The target was a bacterial antibiotic biosynthesis monooxygenase, or possibly one domain of it.

Target sequence: MYGLIAKLTAVPNKREELIKILEEGTKNMPGCRSYILAKDAADENVVWVTEIWDRAESHDASLSLATVKDSVARAKPLIAGFEKVAVTNPVGGVGFPSAS

The site spanned a helical stretch, including target His59, Leu63, Val68, Val72 and Lys76, and the neighbouring strand from Ala80 to Lys84. The binder was an antibody Fv with a heavy chain (HC) and a light chain (LC), each numbered sequentially rather than by an antibody scheme.

Starting design: VH: QVQLVQSGSEVKKPGASVKVSCKASGYTFTSYGISWVRQAPGQGLEWMGWIKPKDGKTKYGNNLQGRVTVTTDTSTATAYMEVRSLTSDDTAVYYCARGPYPTFESGNQVWGQGTLVTVSS VL: DVVMTQSPLSLPVTLGQPASISCRSSQSSDNLDNISFVNWFQQRPGQSPRRLIYKDSERASGVPDRFSGSGSGTTFTLKISRVEAEDVGIYYCMQRSEDTSTFGQGTKVEIK

This is the structural model for those sequences.
Amino acid sequence: MYGLIAKLTAVPNKREELIKILEEGTKNMPGCRSYILAKDAADENVVWVTEIWDRAESHDASLSLATVKDSVARAKPLIAGFEKVAVTNPVGGVGFPSAS
Amino acid sequence: QVQLVQSGSEVKKPGASVKVSCKASGYTFTSYGISWVRQAPGQGLEWMGWIKPKDGKTKYGNNLQGRVTVTTDTSTATAYMEVRSLTSDDTAVYYCARGPYPTFESGNQVWGQGTLVTVSS
Amino acid sequence: DVVMTQSPLSLPVTLGQPASISCRSSQSSDNLDNISFVNWFQQRPGQSPRRLIYKDSERASGVPDRFSGSGSGTTFTLKISRVEAEDVGIYYCMQRSEDTSTFGQGTKVEIK
């Protein structure tokens, strides 16, 4: 499995709108096993994204989906910063999507 | 006021190394990245690499084939860029700039004055 | 690797007339995996580069409103609505992600 952990910083007062756009745009991505958006507890502008994919190629293919492209275009004006914190190989845990 | 002040011009022979300093002031040094950009005479801008002073993370351009090392000294708020195995093609003005981290708004907004490095036999 | 291609490379302009510079990226800036933006820089003769535009279309502080940026995906444009004598210099686009940057070749703007 292929995992990503990213940190997005929203433009001030735009975190909720950013989350909504990303939620809508990532609903139906082939090979995506998990896509979790979380608010940072201390920084009001920070959103954490934790992704699990069956393989890296499925993640790469998602970038060509019309719904993803539309969401990125709508999201970019609301983004002040982006950091890919980690690339991972997810192996298990409670709630792990490959347990089925 | 944010400032980046670079070391003076240098003349080097082929095969030598050069190390350019970039002293930062007017901001918290560890809060921003430092990028290095060079410009050969009559040529365009070439991105060389970047360092995040907080954790020492670096990225380099592919065009310099591993000859470049960037470092920082957080106690003096100074960034350094070294080019090894110099050739005449490395003759350029070398700039530091406050880099792309932490936000897209902050990157490359403040530039050093440039350091001319001349490589001649 | 990202390649940024500017057009034209030389742009003779008439004072008071509009000017336009194009930049094309080999990789889309709308990549969710690696968010990136296009910046525009001006370099006047003998000076360090100065940022004009960031985040595709945002004017940097202190930059006159005759400068504007537009574009998305792979194609980006810098426009000067009315060229002034002080606008002479070399203009660069740059695609910037979190930790990497790639410049275009530059466009030399001259008063004809």
């Amino acid at each position: 499995m292929y995992g990503l952990i990213a940190k997005l910083t929203a433009v001030p007062n735009k975190r909720e709108e950013l989350i909504k756009i990303l939620e809508e745009g990532t609903k139906n991505m082939p090979g995506c096993r998990s896509y979790i958006l979380a608010k940072d507890a201390a920084d009001e502008n920070v959103v954490w994204v934790t992704e699990i994919w069956d393989r890296a190629e499925s993640h790469d293919a998602s970038l060509s989906l019309a719904t993803v492209k539309d969401s990125v275009a709508r999201a970019k004006p609301l983004i002040a910063g982006f950091e890919k914190v980690a690339v991972t190989n997810p192996v298990g845990g409670v709630g792990f999507p490959s347990a089925s | 006021q944010v400032q980046l002040v670079q070391s003076g011009s240098e003349v080097k022979k082929p095969g030598a190394s050069v190390k350019v300093s970039c002293k930062a002031s007017g901001y918290t040094f560890t809060s921003y990245g430092i990028s290095w950009v060079r410009q050969a005479p009559g040529q365009g801008l070439e991105w060389m690499g970047w360092i995040k002073p907080k954790d020492g993370k670096t990225k380099y351009g592919n065009n310099l084939q591993g000859r470049v090392t960037v470092t920082t000294d957080t106690s003096t708020a100074t960034a350094y860029m070294e080019v090894r195995s110099l050739t005449s093609d490395d003759t350029a003005v070398y700039y530091c700039a406050r880099g792309p981290y932490p936000t897209f708004e902050s990157g490359n907004q403040v530039w050093g004055q440039g350091t001319l490095v001349t490589v001649s036999s | 690797d990202v390649v940024m291609t500017q057009s034209p490379l030389s742009l003779p302009v008439t004072l008071g007339q509009p000017a336009s510079i194009s930049c094309r990226s080999s990789q889309s800036s709308d990549n969710l995996d690696n968010i990136s933006f296009v910046n525009w820089f001006q370099q006047r003769p003998g000076q360090s580069p100065r940022r004009l535009i960031y985040k595709d279309s945002e004017r940097a502080s202190g930059v006159p409103d005759r400068f504007s940026g537009s574009g998305s995906g792979t194609t980006f444009t810098l426009k000067i609505s009315r060229v002034e004598a002080e606008d002479v210099g070399i203009y660069y686009c740059m695609q910037r992600s979190e930790d990497t940057s790639t410049f275009g070749q530059g466009t030399k703007v001259e008063i004809k």

All structures and binding outcomes here were predicted computationally, and none was measured in an assay. Each variant was made from the running best and compared with it.

## Variant 1: LC L32I

LC Leu32, in CDR-L1, packed against target Val68 and Val72. With isoleucine, predicted affinity was lower. Ile32 touched the same valines, although LC Glu98 lost its contact with target Phe82. Branching nearer the backbone may have suited this hydrophobic patch less well, and leucine stayed.

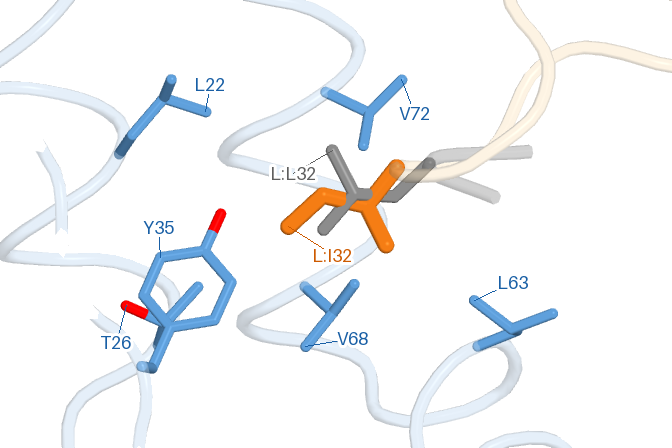
LC L32I is shown near target Leu63, Val68 and Val72, with the old side chain gray, the new one orange and target residues blue. Only one of the repeated predictions is pictured each time, with dashes for its possible hydrogen bonds; the text counts only contacts that most of the models share.

## Variant 2: LC F37W

LC Phe37, in CDR-L1, lay against target Lys76. The modelled interface deteriorated sharply with tryptophan. Trp37 reached target Ile79 as well, but HC Lys52 lost its salt bridge to target Glu83 and HC Phe104 its backbone hydrogen bond to target Ala80. HC Thr103 moved from target Ala80 to Phe82 and Glu83, suggesting that the larger ring displaced CDR-H3 along the strand.

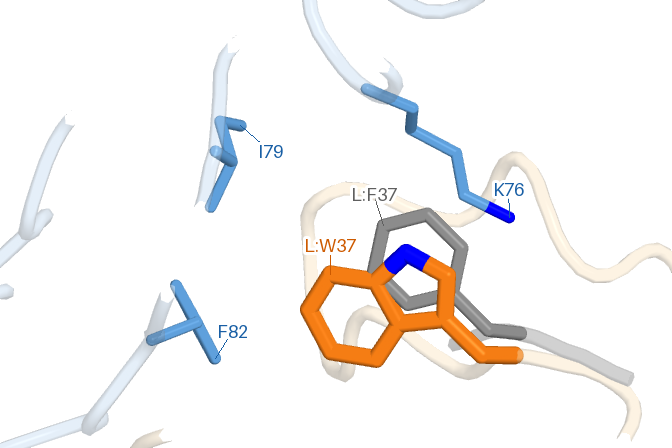
LC F37W is shown with target Lys76, Ile79 and Phe82.

## Variant 3: HC F104L

HC Phe104, in CDR-H3, made a backbone-to-backbone hydrogen bond with target Ala80 and rested on Gly81 and Phe82. The leucine variant came out far behind in the prediction. Leu104 only grazed target Ala80, and the hydrogen bond was gone. The flat ring probably covered the surface left open by glycine and held the loop where its backbone could pair with the strand.

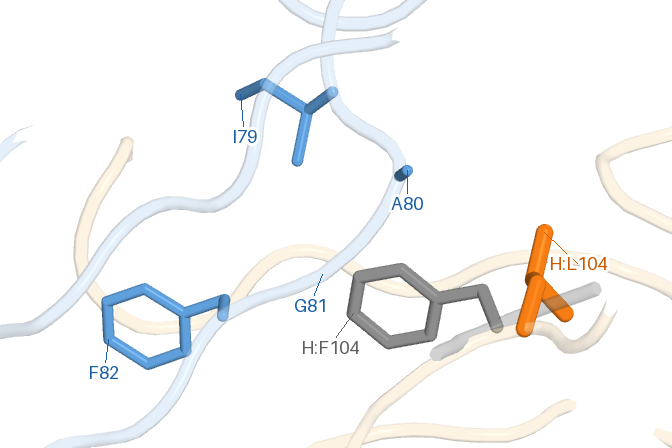
HC F104L is shown beside target Ala80, Gly81 and Phe82.

## Variant 4: LC N31D

LC Asn31, in CDR-L1, touched target Leu63. Aspartate made the design less likely to bind, by the model. The contact with Leu63 persisted, so lost packing did not explain the result. A charge beside a hydrophobic side chain, in an already acidic loop, may have been costly.

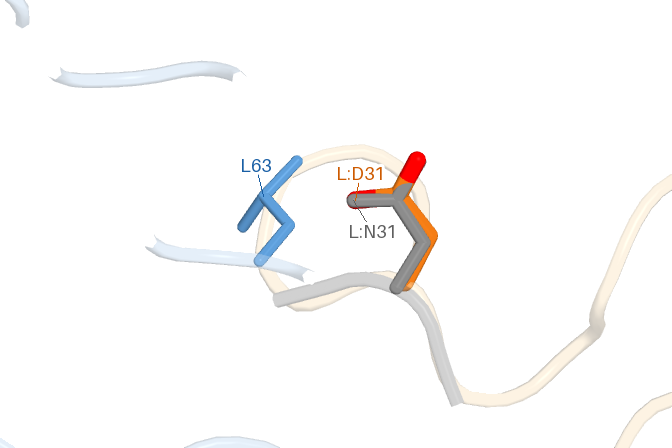
LC N31D is shown next to target Leu63.

## Variant 5: LC F37L

Leucine replaced the LC Phe37 ring that lay on target Lys76. Predicted affinity decreased greatly. Leu37 still touched Lys76, but LC Ser29 lost a hydrogen bond to that lysine and LC Leu32 left target Val68. Taken with the tryptophan result, this suggested that phenylalanine had the size and shape to seat the surrounding loops.

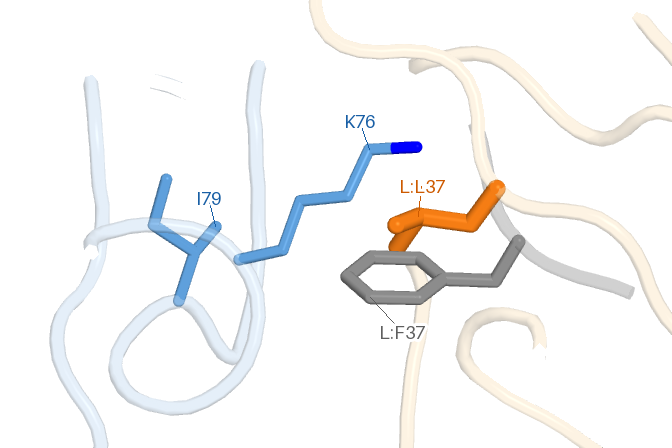
LC F37L is shown with target Lys76 and Ile79.

## Variant 6: LC D33F

LC Asp33, in CDR-L1, hydrogen-bonded to target His59, packed against His59 and Leu63, and formed a salt bridge with Lys84. Phenylalanine came out behind in the prediction. The ring contacted target Leu4, His59 and Lys84 but could make neither polar interaction, and LC Leu32 lost target Val68. The new packing apparently did not make up for the carboxylate.

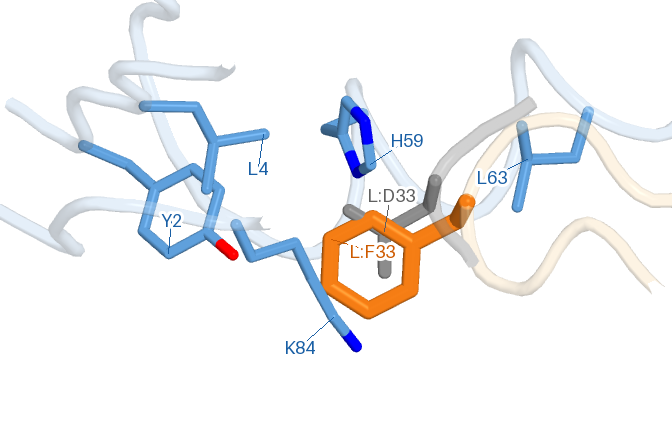
LC D33F is shown among target Leu4, His59, Leu63 and Lys84.

## Variant 7: LC L32S

Serine took the place of LC Leu32, which sat on target Val68 and Val72. By the model, this variant was much less likely to bind. Ser32 merely brushed the valines and their neighbours, and the hydrogen bonds from HC Phe104 to target Ala80 and from the LC Ser29 side chain to target Lys76 disappeared. Leucine probably served as a hydrophobic anchor that a small polar residue could not replace.

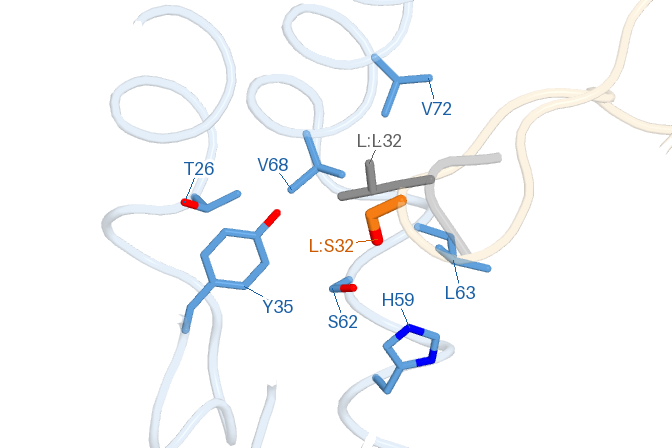
LC L32S is shown with target His59, Leu63, Val68 and Val72.

## Variant 8: LC K55D

LC Lys55, in CDR-L2, donated a hydrogen bond to the backbone of target Ile79. With aspartate, predicted affinity was far lower. The model could not place the binder reliably, so no new contacts could be read. A short, negative side chain would be unable to donate to a backbone carbonyl and might repel it.

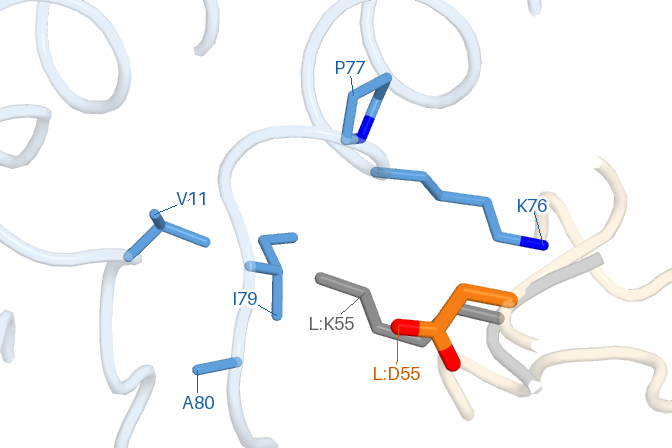
LC K55D is shown near target Lys76, Pro77, Ile79 and Ala80.

## Variant 9: LC K55R

Arginine was substituted for LC Lys55, the partner of the target Ile79 backbone. Predicted affinity decreased. Arg55 bonded to the backbones of both target Pro77 and Ile79, and LC Phe37 gained contact with Ile79, while LC Glu98 lost target Phe82. Keeping a positive donor was less damaging than aspartate, but the bulkier group may have shifted the fit, so lysine was retained.

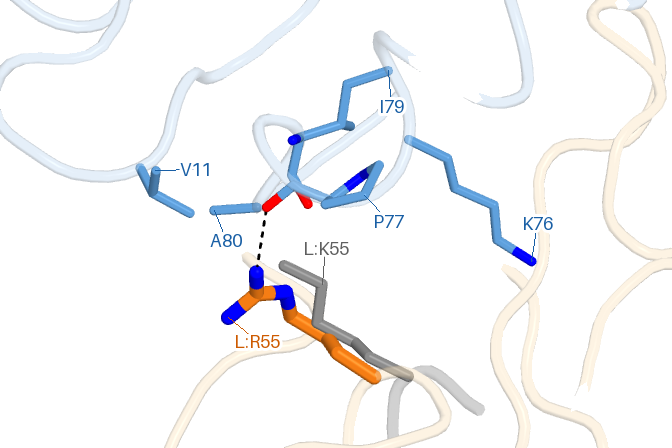
LC K55R is shown near target Lys76, Pro77, Ile79 and Ala80.

## Variant 10: LC R96Q

LC Arg96, in CDR-L3, had no persistent contact with the target. With glutamine, the modelled interface improved, and this variant became the running best. Gln96 made no lasting contact either, while LC Leu32 exchanged target Val68 for Leu22. The contacts did not explain the gain. Removing a positive charge may have altered how CDR-L1 sat, or eased the approach to a site bearing several lysines.

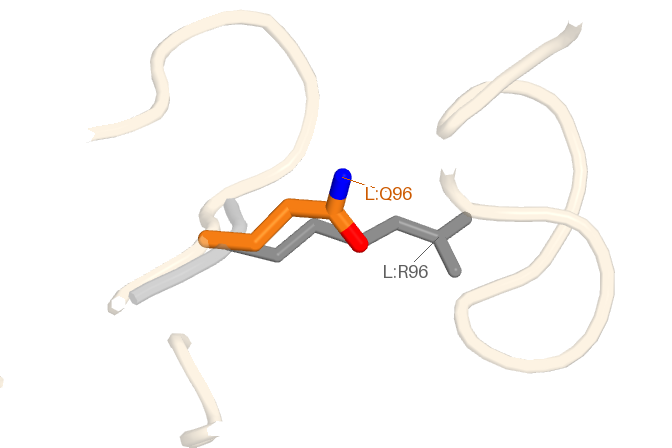
LC R96Q is shown with no target residue close enough to be drawn.

## Variant 11: LC D33Y

In the new running best, LC Asp33 packed against target Leu4, His59 and Lys84, still with its hydrogen bond to His59 and salt bridge to Lys84. Predicted affinity was lower with tyrosine. Tyr33 rested on target His59 and Leu63 without either polar bond. As with phenylalanine, an aromatic ring seemed a poor trade for the carboxylate.

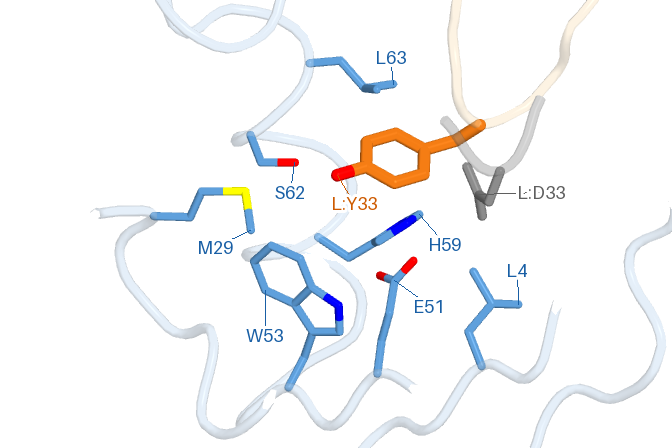
LC D33Y is shown among target Leu4, Glu51, His59 and Leu63.

## Variant 12: LC N31L

Leucine replaced LC Asn31, whose contact was target Leu63. This variant came out ahead in the prediction and was carried forward with LC R96Q. Leu31 packed on both target Leu63 and Lys69. Nearby, LC Asp30 gained target Ala73 and LC Leu32 traded target Leu22 for Met29, although LC Asp33 stopped packing on target His59. A nonpolar side chain probably suited Leu63 and the aliphatic stem of Lys69, consistent with the earlier setback for aspartate.

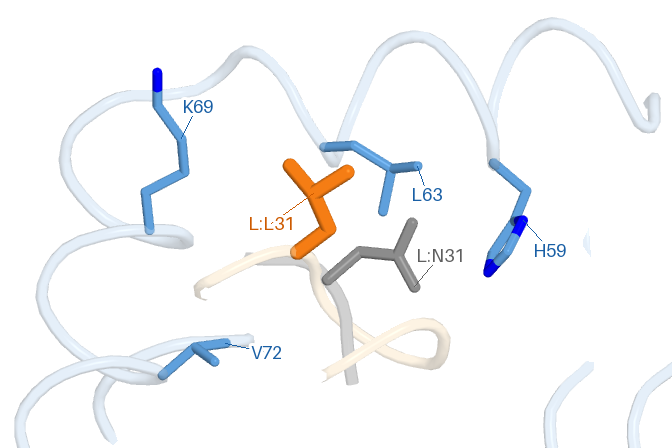
LC N31L is shown with target Leu63, Lys69 and Val72.

## Variant 13: LC D30W

LC Asp30, in CDR-L1, formed a salt bridge with target Lys76 and touched Val72 and Ala73. Tryptophan caused a large decrease in predicted affinity. Trp30 lay on target Lys69 and Val72, with no salt bridge. LC Leu31 lost target Lys69, and LC Leu32 lost target Met29 and Val68. The substitution likely both removed a charge pair and crowded the adjacent leucines out of place.

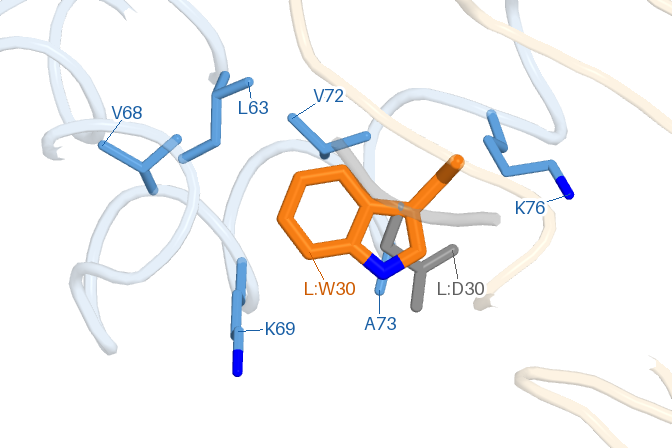
LC D30W is shown with target Lys69, Val72, Ala73 and Lys76.

## Variant 14: LC I35L

LC Ile35, in CDR-L1, was nestled against target Ile79 and Phe82. The modelled interface deteriorated with leucine. Leu35 touched target Lys76 and Ile79 but no longer Phe82. LC Asp30 and Leu31 lost packing on the target helix, and LC Asp33 came near the like charge of target Asp60. The altered branching appeared to reposition the loop.

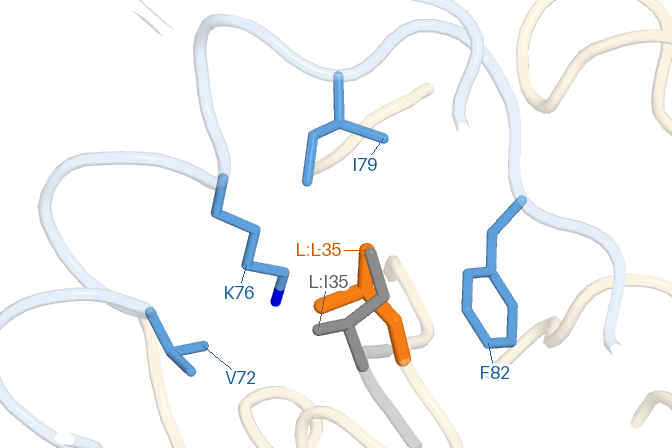
LC I35L is shown with target Val72, Lys76, Ile79 and Phe82.

## Variant 15: LC N34R

LC Asn34, in CDR-L1, made no consistent contact with the target. The arginine variant was less likely to bind, by the model. Arg34 found no stable partner. LC Asp33 regained its salt bridge to target Lys84, but LC Leu31 lost target Lys69 and LC Leu32 lost target Met29. The cost was probably indirect, arising from a change in loop shape or charge.

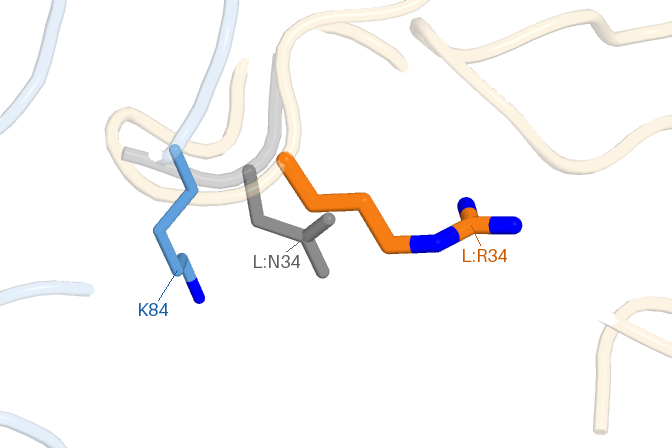
LC N34R is shown near target Lys84.

## Variant 16: HC T103A

HC Thr103, in CDR-H3, packed against target Ala80. Predicted affinity was about the same with alanine, and the running best was kept. Ala103 only lightly touched target Ala80 and Gly81, and LC Leu31 lost target Lys69. The threonine side chain seemed to contribute little.

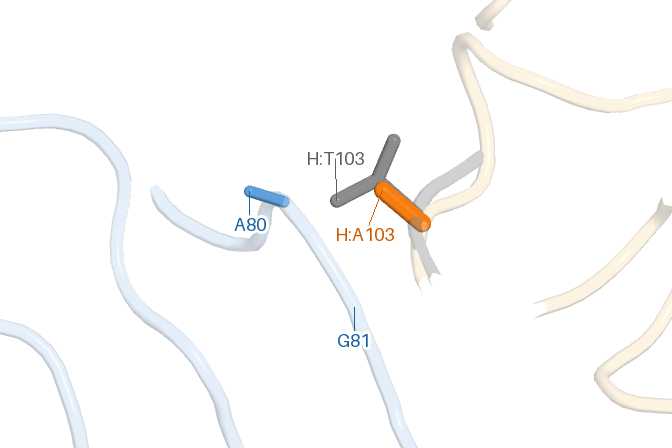
HC T103A is shown beside target Ala80 and Gly81.

## Variant 17: HC Y101F

HC Tyr101, in CDR-H3, made only glancing contact with target Glu83. The phenylalanine variant came out roughly level in the prediction and was not adopted. Phe101 packed against Glu83, with no other contact changes. The hydroxyl appeared dispensable, and the closer packing brought no evident gain.

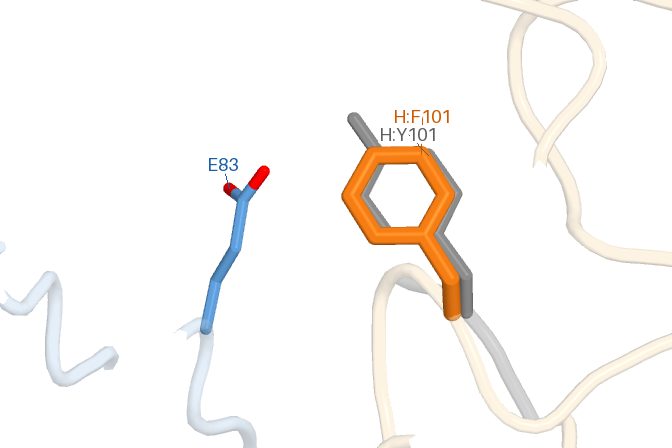
HC Y101F is shown next to target Glu83.

## Variant 18: LC D33S

By this point, LC Asp33 hydrogen-bonded to target His59, touched Leu4 and lay near the like charge of Glu51. Serine lowered the predicted affinity. Ser33 made only faint contacts and no hydrogen bond to His59, while LC Leu31 and Leu32 lost target Lys69 and Met29, respectively. Every replacement tried here lost the His59 bond, which probably outweighed any repulsion from Glu51.

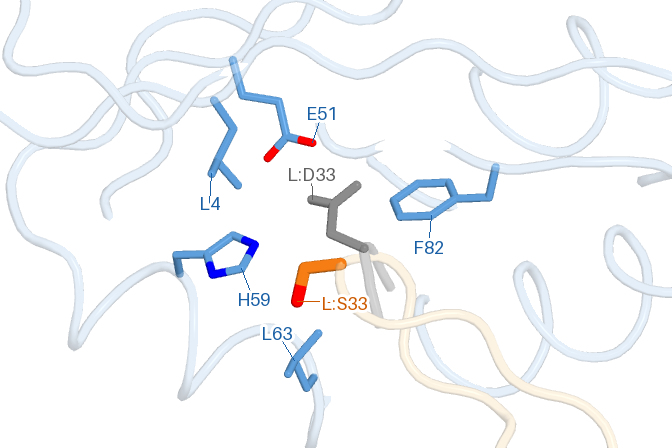
LC D33S is shown among target Leu4, Glu51, His59, Leu63 and Phe82.

## The final design

The best design overall was LC R96Q+N31L. It came out far ahead of the start in the prediction, with a confidently modelled interface.

Final design: VH: QVQLVQSGSEVKKPGASVKVSCKASGYTFTSYGISWVRQAPGQGLEWMGWIKPKDGKTKYGNNLQGRVTVTTDTSTATAYMEVRSLTSDDTAVYYCARGPYPTFESGNQVWGQGTLVTVSS VL: DVVMTQSPLSLPVTLGQPASISCRSSQSSDLLDNISFVNWFQQRPGQSPRRLIYKDSERASGVPDRFSGSGSGTTFTLKISRVEAEDVGIYYCMQQSEDTSTFGQGTKVEIK

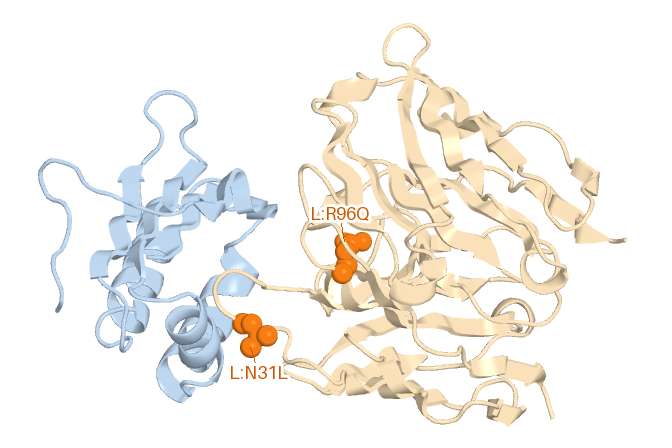
The final complex is shown with the target pale blue, the binder pale orange and the side chains that differ from the start as orange spheres.

## What the predictions favored

CDR-L1 carried much of the interface. On the target's helical face, the predictions favored leucine at LC 31, against target Leu63 and Lys69, and at LC 32, against target Met29, Val68 and Val72. Isoleucine was preferred at LC 35, against target Ile79 and Phe82.

Target Lys76 was a hub, with salt bridges from LC Asp30 and Asp56, hydrogen bonds from LC Ser29 and Ser36, and packing from LC Phe37. Of these, the two tested positions favored aspartate at LC 30 and phenylalanine at LC 37. Elsewhere, the model preferred aspartate at LC 33 for target His59, lysine at LC 55 for the target Ile79 backbone, and phenylalanine at HC 104 along target Ala80 to Phe82. HC Lys52 and LC Glu98 also engaged the strand but were never varied. HC 101 and 103 tolerated modest changes, and away from direct contact, glutamine was favored over arginine at LC 96.

The predictions argued most strongly against tryptophan at LC 30 or 37, leucine in place of either key phenylalanine, a small polar residue at LC 32 and a negative charge at LC 55. They also disfavored aspartate at LC 31, arginine at LC 34 and giving up the carboxylate at LC 33. Even conservative swaps at LC 32, 35 and 55 lowered predicted affinity, and a new contact was often accompanied by losses elsewhere.